This is a nanobody design problem against the LpdD-like chaperone-like domain-containing protein from Thermoanaerobacteraceae, with residues numbered sequentially along each chain shown.

Target: MVRTLTVTAGTGRYRIEVLTTLTAEGLIVQILGGEKPHVGAVALALPRPSLSSPGKLRASTTVVPLYGHRDDEIARPAAEKLAVACAQPVVVVAGVHIEAATREDIEILVANVSEAVEELTRLVAAEQSRK

Starting nanobody, the first parent sequence: QVQLVESGGGLVQAGDSLRLSCAASGLPSRSPLMGWFRQAPGREREFVASIFRRLGLAYGTDSVKGRFAISRDNAKNTMYLQMNSLKPEDTAVYYCAAPVASADGGAEFYWGQGTQVTVSS

This is the structural model for those sequences.
Amino acid sequence: MVRTLTVTAGTGRYRIEVLTTLTAEGLIVQILGGEKPHVGAVALALPRPSLSSPGKLRASTTVVPLYGHRDDEIARPAAEKLAVACAQPVVVVAGVHIEAATREDIEILVANVSEAVEELTRLVAAEQSRK
Amino acid sequence: QVQLVESGGGLVQAGDSLRLSCAASGLPSRSPLMGWFRQAPGREREFVASIFRRLGLAYGTDSVKGRFAISRDNAKNTMYLQMNSLKPEDTAVYYCAAPVASADGGAEFYWGQGTQVTVSS
């Protein structure tokens, strides 16, 4: 059975929605927000045991950014965090845009994404315990 | 409660083969990754190979590539490590492991008690 989760963070032009589909082996994640949600980057992260820190996971990640967008700076960290925390393959599509964004605007968006991803991690762990 | 139990270790000569087994119980339904680690005396525990149980995708370190093969039997909830062309440097305690998602972020690893493999020259 396919399950879906939605997490939000931020308000107004900085609002982020994280839409997640849980499968038997993997997460399909969309991080959308700002003034013009879109398809800006795709990141696929596969969890692997760390070679340098036994008992820890790391991610092998592939990222495809679109021209003119920096959504790969959102997609990659989110995919890696989720893959490591949830021990599952993760694909993230990110599309977060504020027109003529300042450095401060980007920092706010990144913080909101981080908050939403942390919450998503907790929700996925709860779903993994269900029978 | 998660339990992982290894078996199949022993004393063998260089060039021999062994097959290790890991019987798993209590793993959450969406915990697809399992792996083998080993620890030689005086060394840190090191990764050997891992597998995604449902898809069967496997990965192993370069030092064992071509000699060791990881597999699973989902009907028996068991993971295997086929070890061929064994060398004295493969001597170690071999551990089965399974990472499970933690609500606090980062996966928590569950470990078996280990099975000794000793390869004499």

Every structure and outcome below is computed, not measured, and real binding could turn out differently from what the models predict.

### Mutant 1: position 109

What does tyrosine in place of Phe109, near the end of CDR3, do to the parent sequence? The mutant ranks far worse, and the parent stays as it was. In the parent, Phe109 rests against the target's Gly55, Lys56 and Leu57. With tyrosine there, the model no longer settles on a trustworthy placement. The two side chains differ only by a hydroxyl, so a likely reason is that this largely nonpolar contact has little use for an added polar group.

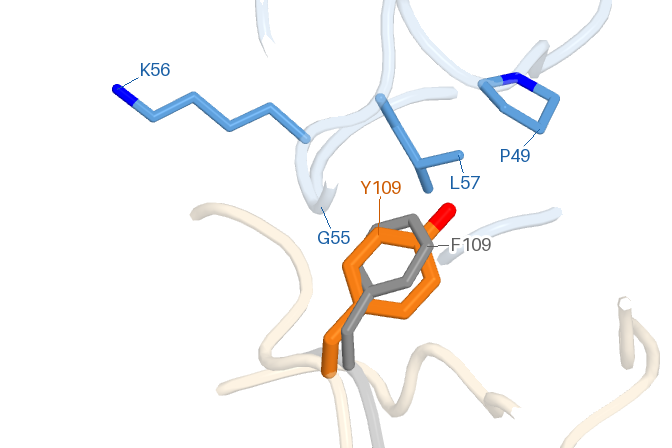
Tyrosine in place of Phe109, with the old side chain in gray, the new one in orange, and the target's Pro49, Gly55, Lys56 and Leu57 in blue. Here and below, any dashes link polar atoms that lie close in one sampled model; the text counts only contacts that most of the models share.

### Mutant 2: position 59

Tyr59, in CDR2, lies against the target's Arg48. How does asparagine in place of Tyr59 compare? It ranks about level with the parent sequence, which is kept. The shorter asparagine only grazes Arg48, so most of that contact is gone without a visible penalty. The tyrosine's contact with Arg48 probably contributes little to the predicted binding.

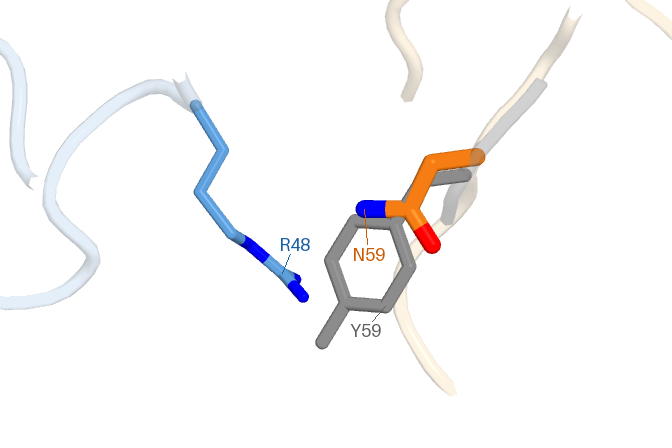
Asparagine in place of Tyr59, shown with the target's Arg48.

### Mutant 3: position 27

Can a residue that does not touch the target still matter? Take valine in place of Leu27, at the start of CDR1. Predicted affinity decreases, and the swap is not carried forward. Neither leucine nor valine makes a steady contact with the target, so the contacts do not explain the drop. An indirect effect through the shape of CDR1 is possible, but nothing here shows it.

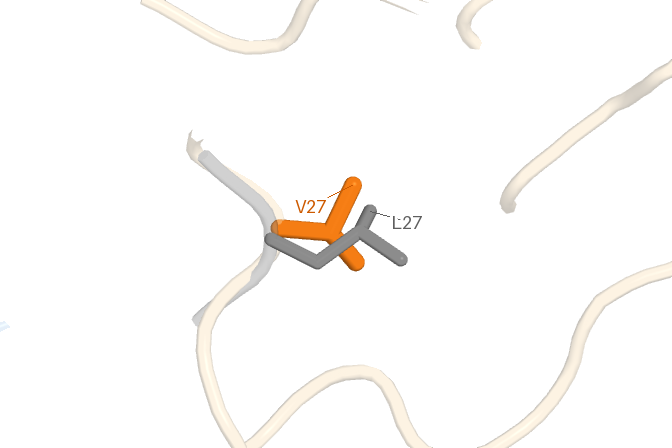
Valine in place of Leu27, with no target residue close enough to be drawn.

### Mutant 4: position 52

Phe52, in CDR2, touches the target's Glu25, Pro47 and Pro89. What follows from isoleucine in place of Phe52? This mutant is predicted to bind more tightly, and it becomes the new parent sequence. Isoleucine leaves Glu25 and Pro47 and sits against Leu46 and Pro89. Elsewhere, the binder's Arg30 reaches Ala24 but leaves Gln128, and Leu33 gains Leu57, while Arg45 loses Pro54 and Leu55 loses its side-chain contact with Glu25. A compact, wholly nonpolar side chain may simply suit Leu46 and Pro89 better than a bulky ring beside a charged glutamate.

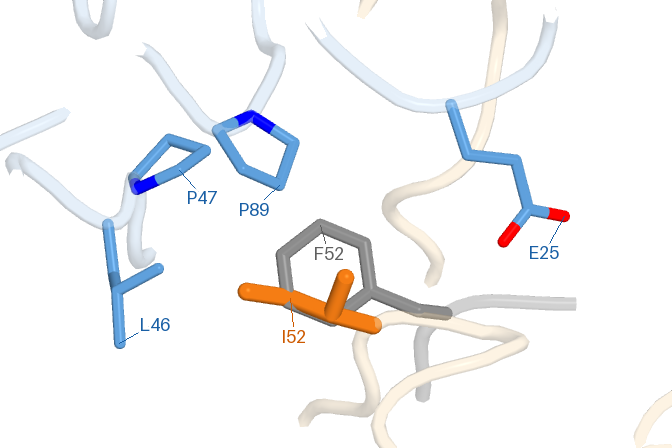
Isoleucine in place of Phe52, shown with the target's Glu25, Leu46, Pro47 and Pro89.

### Mutant 5: position 57

The binder's own Leu57, in CDR2, meets the target's Leu46. Does tyrosine in place of Leu57 change the ranking? Hardly: it comes out about even, and the parent sequence stands. Tyrosine keeps the contact with Leu46. Its ring can still offer a nonpolar surface to that leucine, which may be why the exchange costs nothing noticeable and gains nothing either.

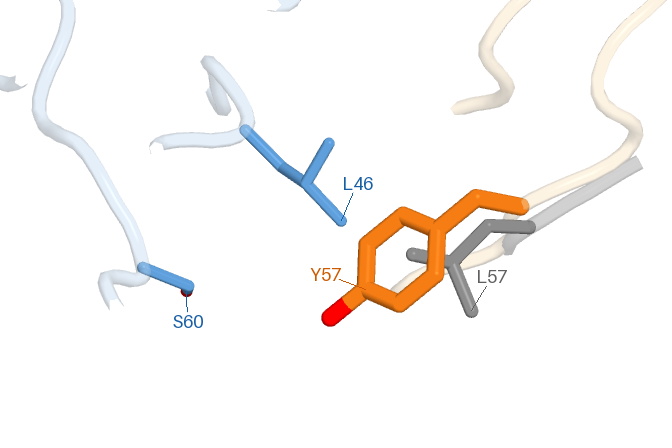
Tyrosine in place of the binder's Leu57, shown with the target's Leu46 and Ser60.

### Mutant 6: position 103

How does a long, charged side chain fare in the middle of CDR3, with arginine in place of Ala103? There is no clear change in rank, so the parent sequence is retained. Alanine only brushes the target's Arg122 and Ala125, whereas arginine lies against Ala126. The new contact is with a small nonpolar residue that offers arginine's charge no partner, which may be why it adds little.

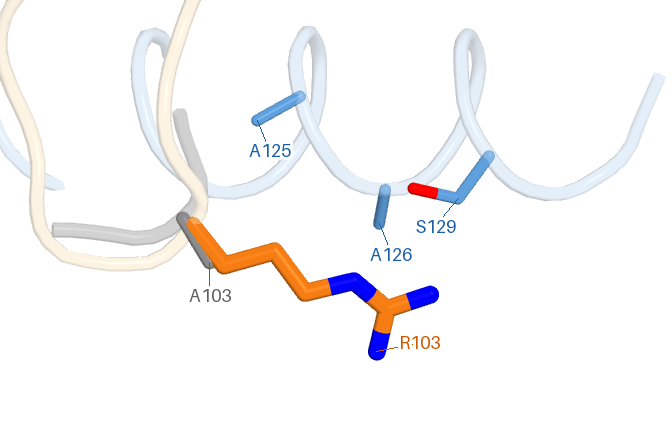
Arginine in place of Ala103, shown with the target's Ala125, Ala126 and Ser129.

### Mutant 7: position 99

Pro99, at the start of CDR3, sits against the target's Leu57. What if the position becomes acidic, with glutamate in place of Pro99? The mutant ranks far worse and is set aside. The model finds no placement it can trust, so there are no new contacts to read. Putting a negative charge where a nonpolar residue faces a leucine is a plausible cause.

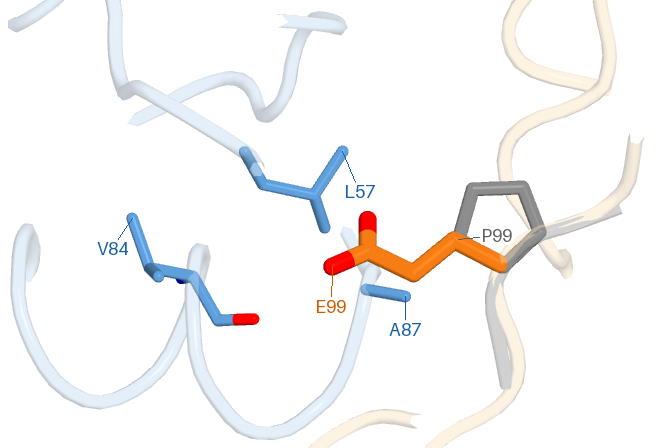
Glutamate in place of Pro99, laid onto the parent's pose, shown with the target's Leu57, Val84 and Ala87.

### Mutant 8: position 103 again

Arginine has been tried here; what about removing the side chain altogether, with glycine in place of Ala103? The result is again about the same as the parent sequence, which is kept. Glycine makes only slight contact with the target's Thr121, Arg122 and Ala125, much as alanine does with the last two. So little rests on this side chain that losing it probably has little to disturb.

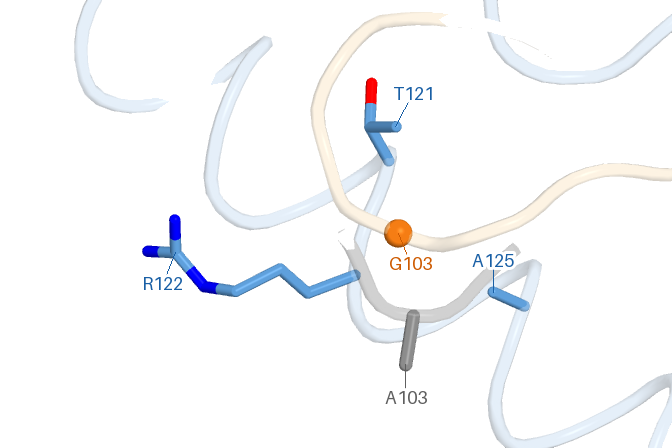
Glycine in place of Ala103, shown with the target's Thr121, Arg122 and Ala125.

### Mutant 9: position 31

Ser31, in CDR1, just reaches the target's Gln128. Is aspartate in place of Ser31 a small change? Not by this ranking: the mutant falls far below the parent sequence, which remains in use. The predicted complex loses its confident placement. The target carries acidic residues close by, Glu25 and Glu127, so repulsion between like charges is a reasonable suspicion.

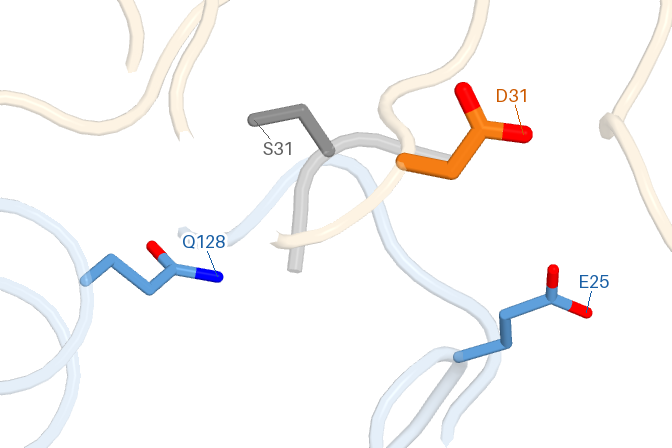
Aspartate in place of Ser31, shown with the target's Glu25 and Gln128.

### Mutant 10: position 29

What can a large aromatic residue do in CDR1, with phenylalanine in place of Ser29? Predicted affinity increases, and this swap joins isoleucine at position 52 in the new parent sequence. Serine's only listed contact is a hydrogen bond from its backbone to Gln128. Phenylalanine lies against the target's Ala24, Ser129 and Lys131, and pairs backbone to backbone with Gln128. Next door, Arg30 also pairs its backbone with that of Gln128, and its side chain hydrogen-bonds to the backbone of Glu127, though it gives up Ala24. The larger nonpolar surface probably helps by covering more of the target.

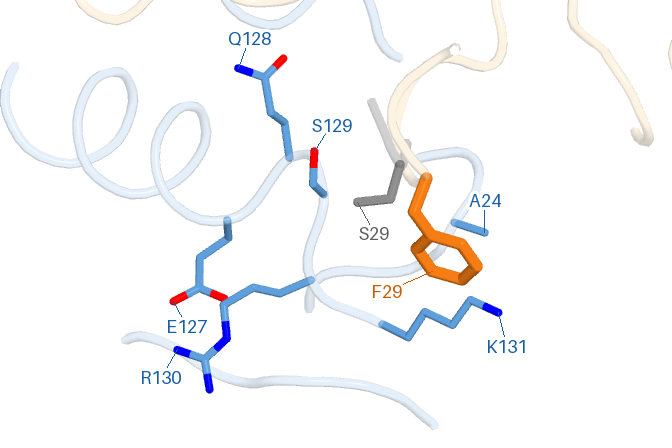
Phenylalanine in place of Ser29, shown with the target's Ala24, Glu127, Gln128, Ser129, Arg130 and Lys131.

### Mutant 11: position 32

Pro32, in CDR1, touches the target's Glu25 and Gln88. With a glutamate so near, does lysine in place of Pro32 pay off? It does not: the mutant ranks far worse, and the parent sequence is unchanged. No dependable placement emerges, so any attraction between lysine and Glu25 is not enough to hold the predicted complex together. The site may favor a compact, uncharged residue over a long, charged one.

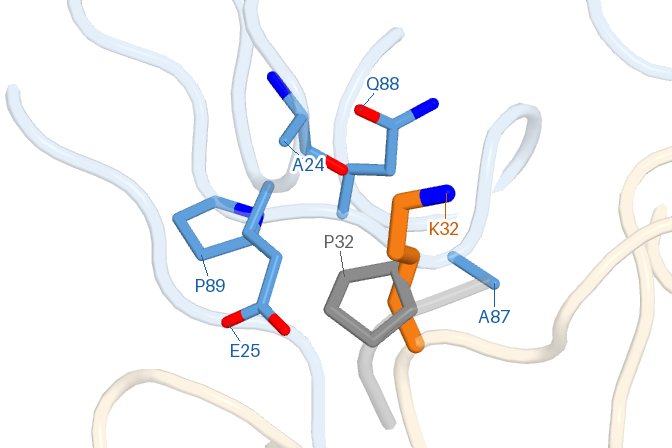
Lysine in place of Pro32, shown with the target's Ala24, Glu25, Ala87, Gln88 and Pro89.

### Mutant 12: position 106

Gly106, in CDR3, has only a slight contact with the target's Ala85. What does glutamine in place of Gly106 bring? The mutant ranks better and becomes the parent sequence, now with three swaps. Glutamine lies along Val84. Around it, Ser102 and Ala107 form backbone-to-backbone hydrogen bonds with Ala85 and Val84, and Ala103 comes up against Arg122. One bond is lost, from the backbone of Arg54 to Glu25. A longer, uncharged side chain seems able to add contact here without bringing a charge to a nonpolar stretch.

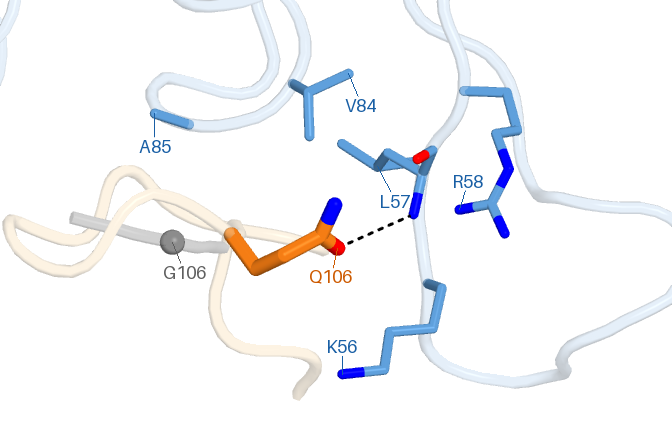
Glutamine in place of Gly106, shown with the target's Lys56, Leu57, Arg58, Val84 and Ala85.

### Mutant 13: position 105

One residue earlier, Gly105 just meets the target's Val84 and Ala85. Does glutamate in place of Gly105 also find a use for a longer side chain? No, it is predicted to bind far more weakly, and the parent sequence stays. Glutamate touches the same two residues just as lightly. The losses are in CDR1: Pro28 leaves Gln128, and Phe29 loses both Ala24 and its backbone pairing with Gln128. An acidic group beside Val84 and Ala85 is probably unwelcome, though the contacts do not show how the effect would reach CDR1.

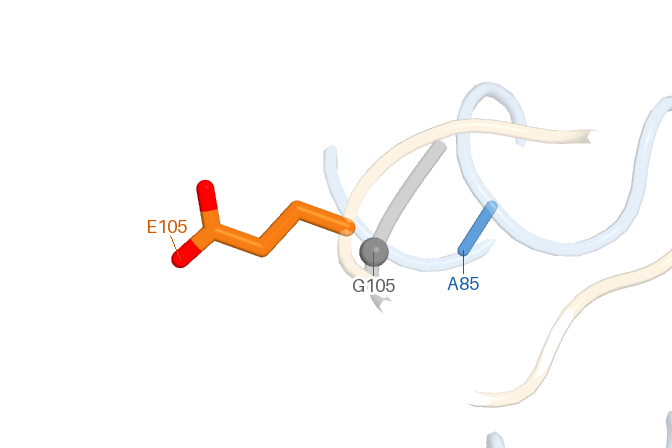
Glutamate in place of Gly105, shown with the target's Ala85.

### Mutant 14: position 109 again

Tyrosine has already been tried at this site. How does glutamate in place of Phe109 do? It, too, ranks far worse, and the parent sequence is kept. Phenylalanine's contacts with Gly55, Lys56 and Leu57 have no reliable replacement, because the model gives no trustworthy placement. Even with Lys56 nearby, a charged group appears to be a poor substitute for a nonpolar ring.

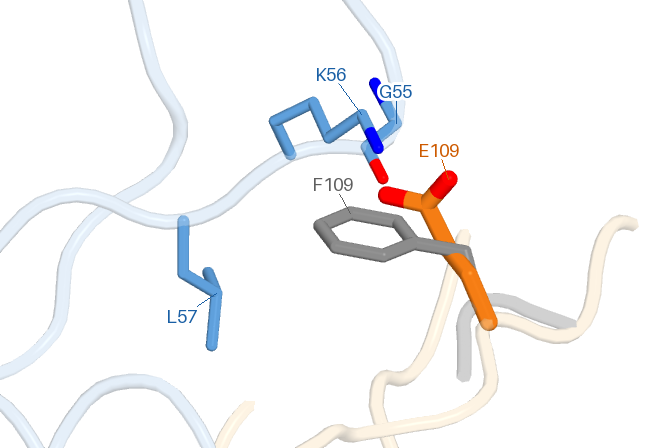
Glutamate in place of Phe109, laid onto the parent's pose, shown with the target's Gly55, Lys56 and Leu57.

### Mutant 15: position 107

Ala107, in CDR3, touches the target's Leu57 and pairs its backbone with that of Val84. Would a bigger nonpolar residue do more, with leucine in place of Ala107? The mutant drops far down the ranking and is not adopted. Leucine still meets Leu57, but the backbone pairing with Val84 is gone. Pro28 and Phe29 also lose contacts with Gln128 and Ser129, while Arg30 gains some with Met1, Thr23 and Gln128. The added bulk may leave too little room for the backbone to stay close.

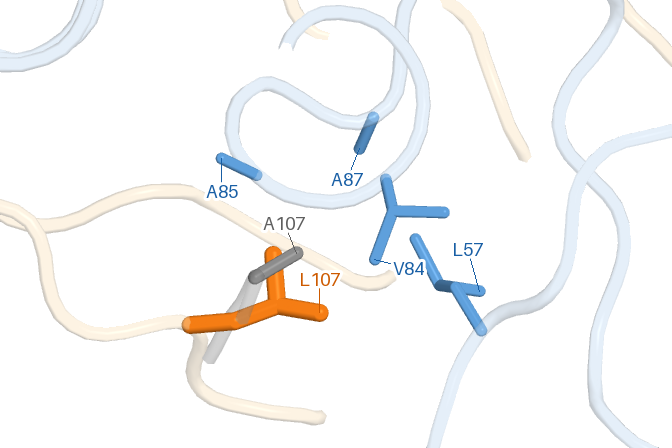
Leucine in place of Ala107, shown with the target's Leu57, Val84, Ala85 and Ala87.

### Mutant 16: position 54

Arg54, in CDR2, lies against the target's Glu25. Is lysine in place of Arg54 an even trade? In rank, yes: it is about equal to the parent sequence, which is retained. Lysine makes no steady contact of its own. Arg30 gains a hydrogen bond to the backbone of Leu22, while Ala101 loses Ala125. Lysine keeps the positive charge in the neighborhood of Glu25, which may be enough to preserve the ranking.

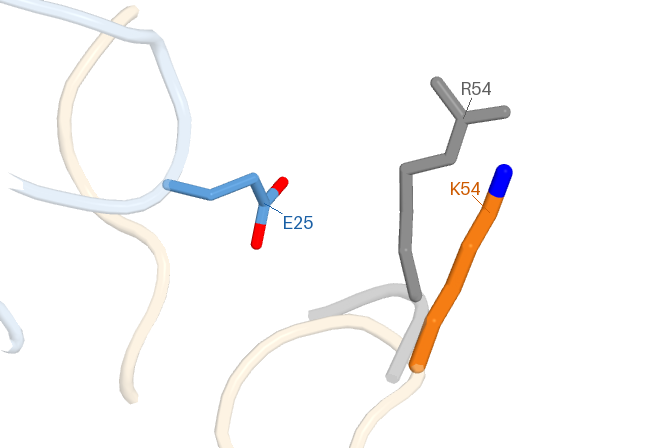
Lysine in place of Arg54, shown with the target's Glu25.

### Mutant 17: position 105 again

If glutamate is too long for this site, is a shorter acid easier to accept, with aspartate in place of Gly105? It is not: the mutant ranks far worse, and the parent sequence stays as it was. Aspartate grazes Val84 and Ala85 just as glycine does, while Phe29 loses its backbone pairing with Gln128 and its contacts with Ser129 and Lys131. Both acids fail in the predictions, which fits the idea that negative charge is unwelcome here, although any side chain at all might be the problem.

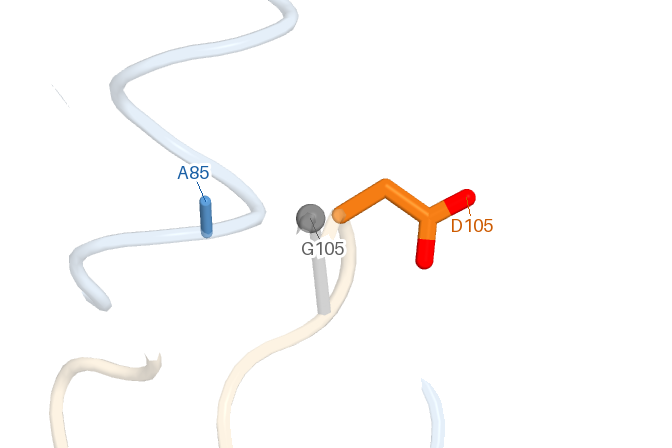
Aspartate in place of Gly105, shown with the target's Ala85.

### What this target wants from a binder

The best design carries phenylalanine at position 29, isoleucine at 52 and glutamine at 106, and it ranks far better than the starting nanobody.

Final nanobody: QVQLVESGGGLVQAGDSLRLSCAASGLPFRSPLMGWFRQAPGREREFVASIIRRLGLAYGTDSVKGRFAISRDNAKNTMYLQMNSLKPEDTAVYYCAAPVASADGQAEFYWGQGTQVTVSS

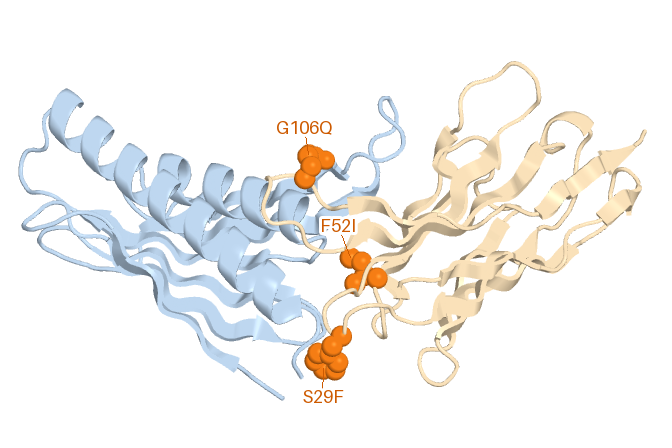
The whole final complex, with the target in pale blue, the binder in pale orange, and the side chains that differ from the start as orange spheres.

The predictions favor nonpolar side chains at several binder positions. Phe109 should stay phenylalanine, since both a hydroxyl and an acid rank far worse against Gly55, Lys56 and Leu57. Pro99, facing Leu57, and Pro32, beside Glu25 and Gln88, are best left alone, though each has only one charged replacement against it. Isoleucine suits position 52, next to Pro89, and phenylalanine suits position 29, where it covers Ala24, Ser129 and Lys131.

In CDR3, small residues are favored at 105 and 107, close to Val84, Ala85 and Leu57, while glutamine is favored at 106. Acidic side chains are the clearest thing to avoid: they rank far worse at 31, 99, 105 and 109. Near Glu25, positive charge looks suitable at 54, where arginine and lysine rank alike, but not at 32.

Positions 57, 59 and 103 tolerate the changes tried, so they offer freedom rather than leverage. Leucine is preferred over valine at 27 for reasons the contacts leave open. Arg30 makes many contacts in the final model, including hydrogen bonds to the target's backbone, but it is never varied, so its importance remains untested.